# Shaping a minibinder against WHY3

The starting design is a helical minibinder of 77 residues with no reliable placement on its target, the chloroplast single-stranded DNA-binding protein WHY3 of Arabidopsis thaliana. All structures and binding outcomes here are computed, not measured.

Target sequence: QNAEVSSPRFYVGHSIYKGKAALTIEPRAPEFVALESGAFKLTKEGFLLLQFAPAAGVRQYDWSRKQVFSLSVTEIGNLVSLGPRESCEFFHDPFKGKGSDEGKVRKVLKVEPLPDGSGRFFNLSVQNKLLNVDESVYIPITKAEFAVLISAFNFVLPHLIGWSAFANSIKPEDSNRLNNASPKYGGDYEWSR

Starting binder: MSDDAGKSKEELLQDYKDVLRKNPMSLSENVNYAFAFLEVYPKVTKADILAAYAEAQPKLAEFMRYVLSDDEDFDLN

Here is the predicted structure of the unmutated complex.
Amino acid sequence: QNAEVSSPRFYVGHSIYKGKAALTIEPRAPEFVALESGAFKLTKEGFLLLQFAPAAGVRQYDWSRKQVFSLSVTEIGNLVSLGPRESCEFFHDPFKGKGSDEGKVRKVLKVEPLPDGSGRFFNLSVQNKLLNVDESVYIPITKAEFAVLISAFNFVLPHLIGWSAFANSIKPEDSNRLNNASPKYGGDYEWSR
Amino acid sequence: MSDDAGKSKEELLQDYKDVLRKNPMSLSENVNYAFAFLEVYPKVTKADILAAYAEAQPKLAEFMRYVLSDDEDFDLN
């Protein structure tokens, strides 16, 4: 099953809501191009879209003031590889190498253990020199919430680099034309990997 | 007063299209660039960005429509 053909319509994500902010994390699929041979070639890796919204009142969040930060495959790898006391930091200059606005917007996502060991926090700091904005949005993530995120990230990583399309193309040897054509042979003994 | 005049909307969108044509970007870089541009230049709309993609990087236009449409889904104004 090729991902481009079979599943263009899934809108999935995971949200965490806290007193000062909400965080939504959504995967975005990779892109493929069809080759003249009929094969497909990955052209752009997928990624995770992070959106932080500050609280706008009791149990309400101001999504009009959201801040966006997209994590690449390599950045996700840094995040999932963190040890219990380790931190990571991702710096984005969206205008780097793109003319006169380089350096005018800086976004830093920091993921650090909470001091009391109860989990981690995600902090997105945004400096925008063109509009004189200097804001941070942070959200504390419990151990359990972080475990859910890491599990989801590890699951989605092969899809983001296109390997799920490859894996779905693998045909078991015992589905050969000469076997009894029972689908059970092909499915059961490979599912445990 | 007028010395602080930025580029016109047309000049900004031409700059955007020039970046798209000259700088190969990953999907995530396209998303980060689009949102940063919209944040920096409030007079530029999502429709303007989508038109820039349709002209300069048409293979990404449907993807960007999807991404920017999800942004509207989170705007609870």

Each candidate is compared with the baseline, the best design so far. Residues belong to the binder unless marked as the target's.

## Around helix 2

Q: What happens with tryptophan in place of Leu27 and lysine in place of Asn32, helix 2 residues with no defined contacts?

A: Computed binding goes down. The binder still has no dependable pose, so contacts cannot explain why.

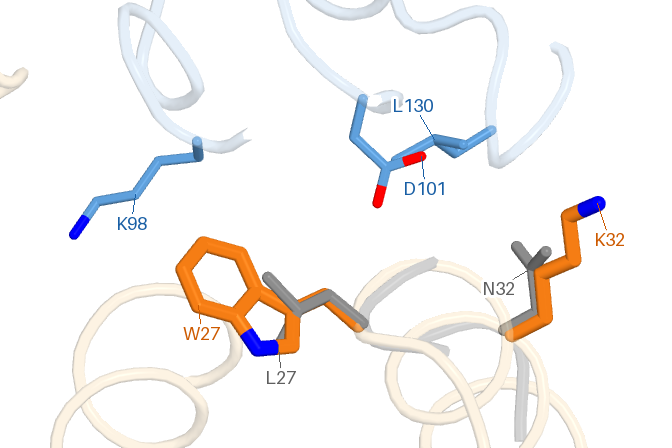
Leu27 to tryptophan and Asn32 to lysine, with the old binder overlaid on the new pose: old side chains gray, new ones orange, and target Lys98, Asp101 and Leu130 blue. In every panel, a dashed line is a polar contact in that particular model; the text counts only contacts that most of the models share.

Q: How about tyrosine in place of both Ala36 in helix 2 and Phe74 in helix 5, neither with a known partner?

A: The pair is expected to hurt. Placement remains uncertain, and so does the cause.

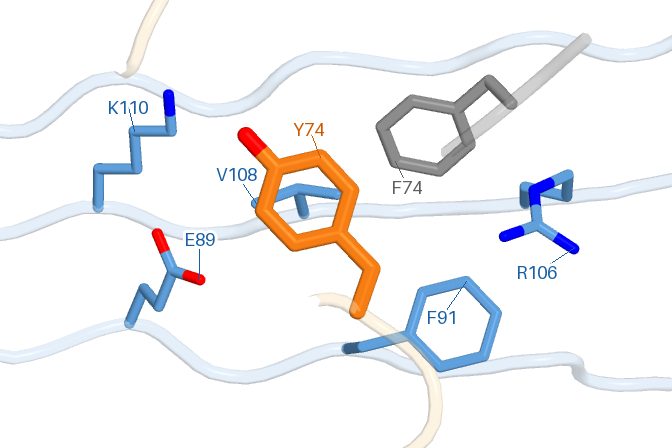
Phe74 to tyrosine, overlaid on the new pose near target Glu89, Phe91 and Arg106.

Q: What follows from tyrosine in place of loop residue Met25 and glutamine in place of Ala36, both also unplaced?

A: This is a predicted loss, again without a trustworthy pose to interpret.

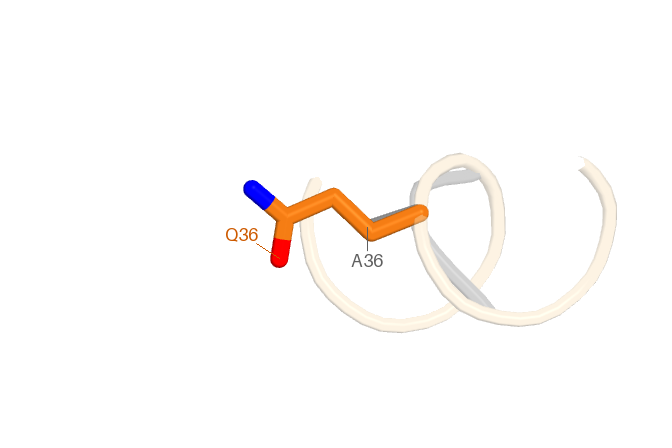
Ala36 to glutamine, overlaid on the new pose with no target residue nearby.

Q: What about histidine in place of loop residue Asn23 and glutamine in place of Glu39 in helix 2, neither with settled contacts?

A: These mutations are expected to enhance affinity, and the candidate becomes the baseline. A credible pose emerges, with His23 grazing target Gly97. Gln39 hydrogen-bonds to target Gln67 and makes a backbone hydrogen bond with target Asn128. These polar contacts may help seat the binder, but neither mutation can be credited alone.

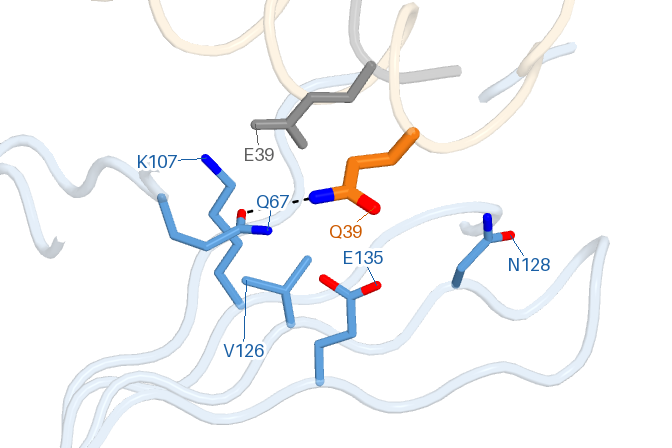
Glu39 to glutamine among target Gln67, Lys107 and Asn128.

Q: Asn32 now rests against target Pro94, and Asp70 in helix 5 against target Ser64. What do lysine in place of Asn32 and serine in place of Asp70 do?

A: Computed binding drops sharply, and the pose becomes unreliable. Both candidates with Lys32 lose, suggesting that a long, positive side chain fits poorly here, though neither isolates it.

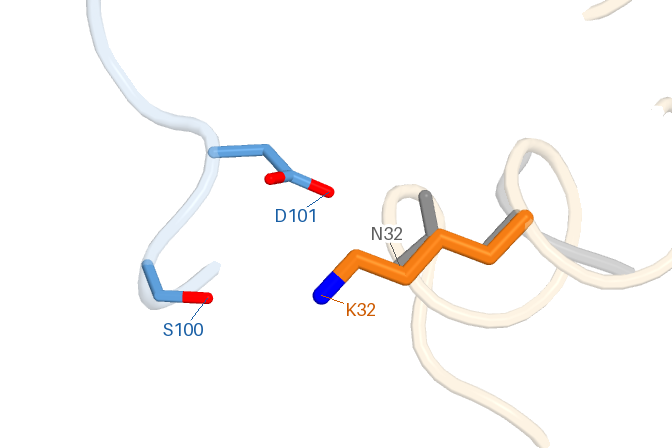
Asn32 to lysine, overlaid on the new pose near target Ser100 and Asp101.

## Helices 2, 4 and 5 along the target's strands

Q: Gln39 bonds to target Gln67 and Asn128, while Phe63 in helix 4 lies against target Arg28. What comes of glutamate in place of Gln39 and histidine in place of Phe63?

A: The result is a predicted gain, and both mutations carry forward. The restored Glu39 forms a salt bridge with target Lys107 and keeps the backbone bond, while His63 only brushes target Arg28, Ala29 and Glu31. The pose shifts, bringing Leu27 against target Pro30 and Lys44 but breaking Glu29's salt bridge with target Lys98. The new charge pair or the reseating could account for the gain.

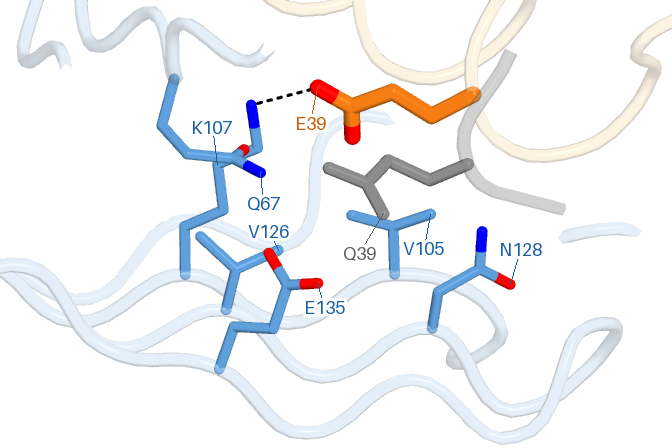
Gln39 to glutamate beside target Gln67, Lys107 and Asn128.

Q: Asp75 in helix 5 touches target Trp63. How does leucine in place of Asp75 fare?

A: It is expected to help slightly and joins the baseline. Leu75 nestles against target Thr24, Gln51 and Trp63, with a backbone hydrogen bond to that tryptophan. A nonpolar side chain probably suits this aromatic neighbour better than a carboxylate does.

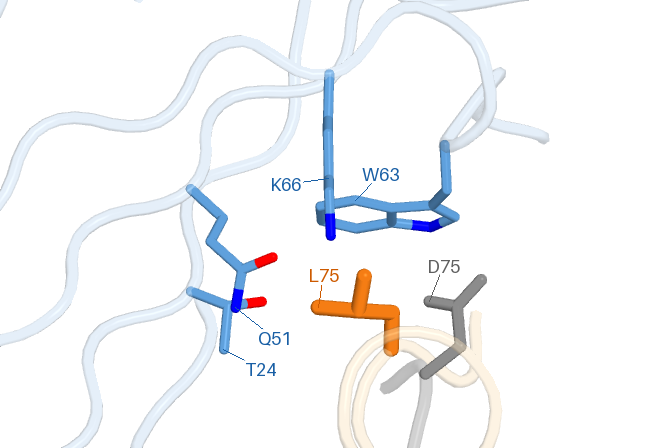
Asp75 to leucine beside target Thr24, Gln51 and Trp63.

Q: Gln14 in helix 1 has no lasting target contact, while Asn32 touches target Ser70 and hydrogen-bonds to its backbone. What about glutamate in place of Gln14 and aspartate in place of Asn32?

A: Computed binding is about the same, so the baseline stays. Asp32 keeps the backbone bond, adds hydrogen bonds to target Ser70 and His92, and touches target Pro94. Losses elsewhere, including Tyr66's hydrogen bond to target Glu26, may offset these additions.

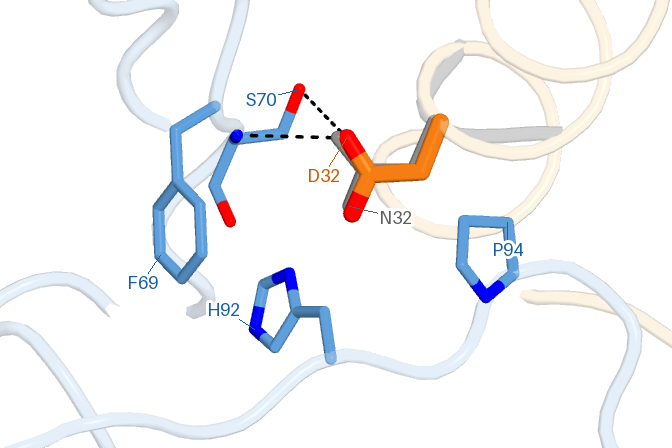
Asn32 to aspartate beside target Ser70, His92 and Pro94.

## The target's loops and its Phe47 patch

Q: Met1 has no steady partner, whereas Tyr33 in helix 2 lies against target Phe95 and Lys98. What follows from glutamate in place of Met1 and methionine in place of Tyr33?

A: The pair is predicted to be very harmful, and no clear pose survives. Losing the aromatic ring against the target's loop is a plausible cause, though it is not tested alone.

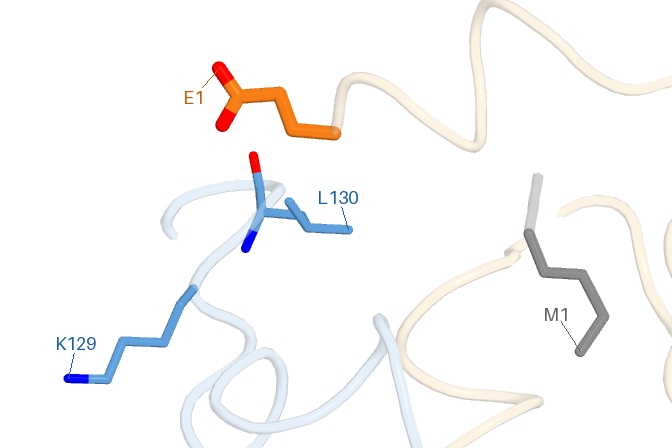
Met1 to glutamate, overlaid on the new pose near target Lys129 and Leu130.

Q: Ala36 sits against target Pro94, Phe95 and Val105, and Leu60 in helix 4 against target Lys44. What happens with valine in place of Ala36 and tyrosine in place of Leu60?

A: The predicted loss is large, and the binder's placement becomes uncertain. Both side chains grow, so either may crowd a close fit.

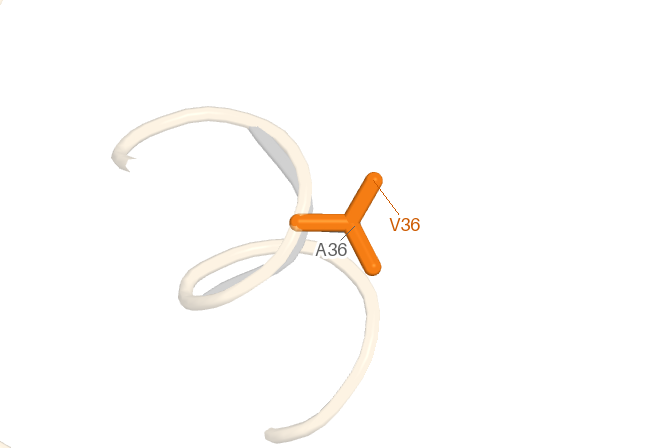
Ala36 to valine, overlaid on the new pose with no target residue nearby.

Q: Val19 in helix 1 touches target Lys98, and His63 now meets target Phe47. How do serine in place of Val19 and phenylalanine in place of His63 fare?

A: They are expected to reduce affinity greatly. Both positions keep their partners, and Phe63 adds target Glu31, so local contacts explain little. Elsewhere, His23 and Ala36 lose contact with target Lys98 and Phe95 respectively, which may loosen the hold on that loop.

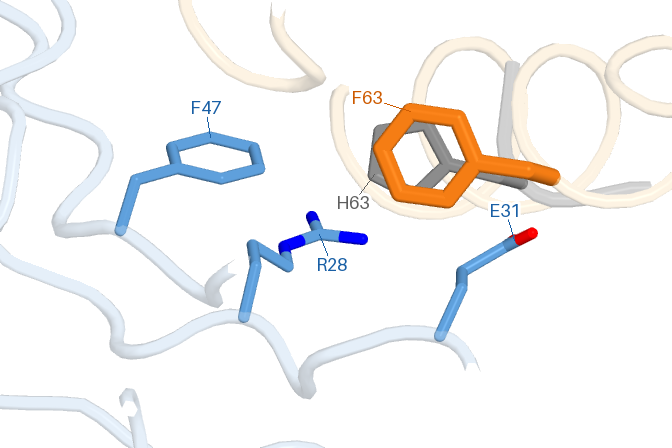
His63 to phenylalanine near target Arg28, Glu31 and Phe47.

Q: What if phenylalanine in place of His63, beside target Phe47, comes with glutamate in place of Lys59, a helix 4 residue without a steady partner?

A: Computed binding goes down. Phe63 still meets target Phe47 and Glu59 stays free, but Leu27 parts from target Pro30. Both returns to phenylalanine lose, suggesting that the smaller, more polar histidine better suits a site bordered by charged target residues.

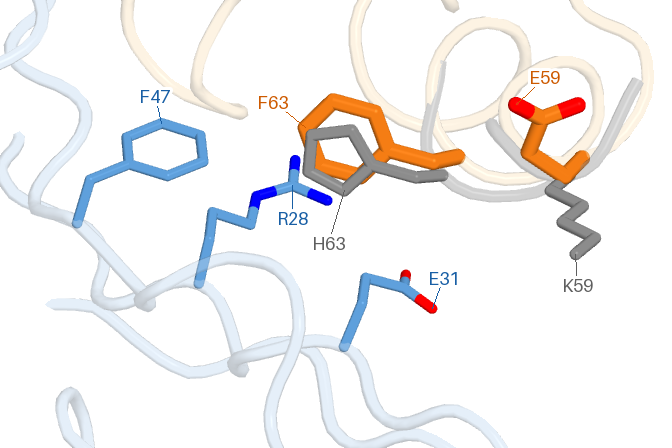
His63 to phenylalanine and Lys59 to glutamate, with target Arg28, Glu31 and Phe47.

Q: In helix 2, Val31 leans on target Phe47 and Asn32 bonds to the backbone of target Ser70. What do threonine in place of Val31 and aspartate in place of Asn32 do?

A: They give a slight predicted gain, and both are kept. Thr31 retains valine's contact, while Asp32 keeps the backbone bond and adds hydrogen bonds to target Ser70 and His92. Those bonds may contribute, but Asp32 brings no gain when paired with Glu14, so its companion mutation seems to matter.

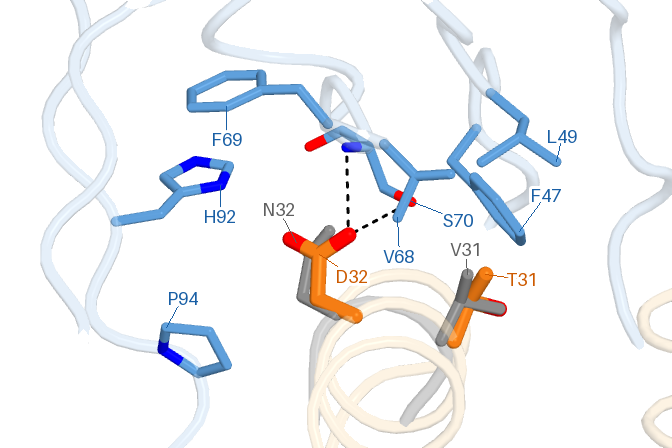
Asn32 to aspartate and Val31 to threonine beside target Phe47, Ser70 and His92.

Q: Neither Gln14 nor Lys59 engages the target consistently. What comes of glutamate in place of each?

A: The pair is predicted to be harmless but no better, and is not kept. Neither glutamate finds a steady partner, and His63 loses contact with target Phe47. The apparent tolerance of Glu59 points to Phe63 as the likelier cause of their joint loss earlier.

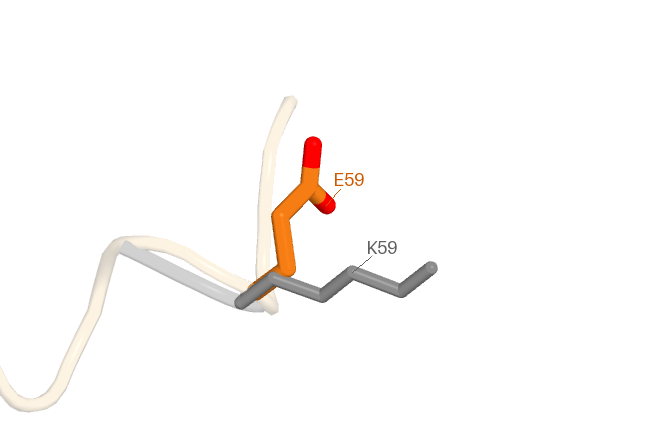
Lys59 to glutamate, with no target residue close enough to show.

Q: Val40 in helix 2 touches target Phe95, Leu130 and Leu131, and loop residue Ser69 hydrogen-bonds to target Tyr11. What about phenylalanine in place of Val40 and leucine in place of Ser69?

A: This candidate is expected to hurt binding. Phe40 reaches target Asp101, Lys104 and Val105 but gives up target Leu131. Leu69 has no lasting contact, and Glu39 loses its hydrogen bond to target Gln67. The broader packing may not repay the lost polar bonds.

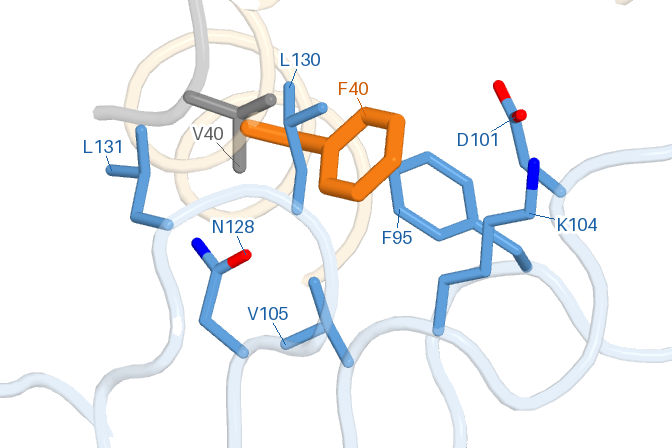
Val40 to phenylalanine among target Phe95, Val105, Leu130 and Leu131.

## The whole interface

The best design carries His23, Thr31, Asp32, His63 and Leu75, with Glu39 restored. Its computed binding is far better than the starting design's, and its modelled interface is moderately confident.

Final binder: MSDDAGKSKEELLQDYKDVLRKHPMSLSENTDYAFAFLEVYPKVTKADILAAYAEAQPKLAEHMRYVLSDDEDFLLN

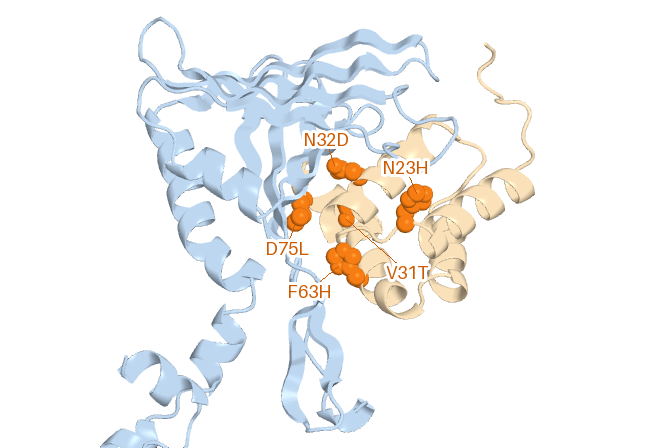
The final complex, with the target pale blue, the binder pale orange and side chains that differ from the start as orange spheres.

The predictions favor helix 2 as the core of the interface. Leu27 and Thr31 cover target Phe47, and short, polar Asp32 bonds to target Ser70 and His92. Aromatic Tyr33, small Ala36 and compact Val40 gather around target Phe95, while Glu39 offers target Gln67 a hydrogen bond.

Around that core, they favor histidine at 23 near target Gly97, histidine at 63 beside target Phe47, and a hydrogen-bonding side chain at 69. Nonpolar Leu75, which ends up against target Tyr11 and Glu26, is the only mutation tested alone, and its predicted benefit is slight.

With the caution that paired mutations require, the predictions argue against lysine at 32, phenylalanine at 63, serine at 19, leucine at 69, losing the ring at 33, and extra bulk at 36, 40 or 60.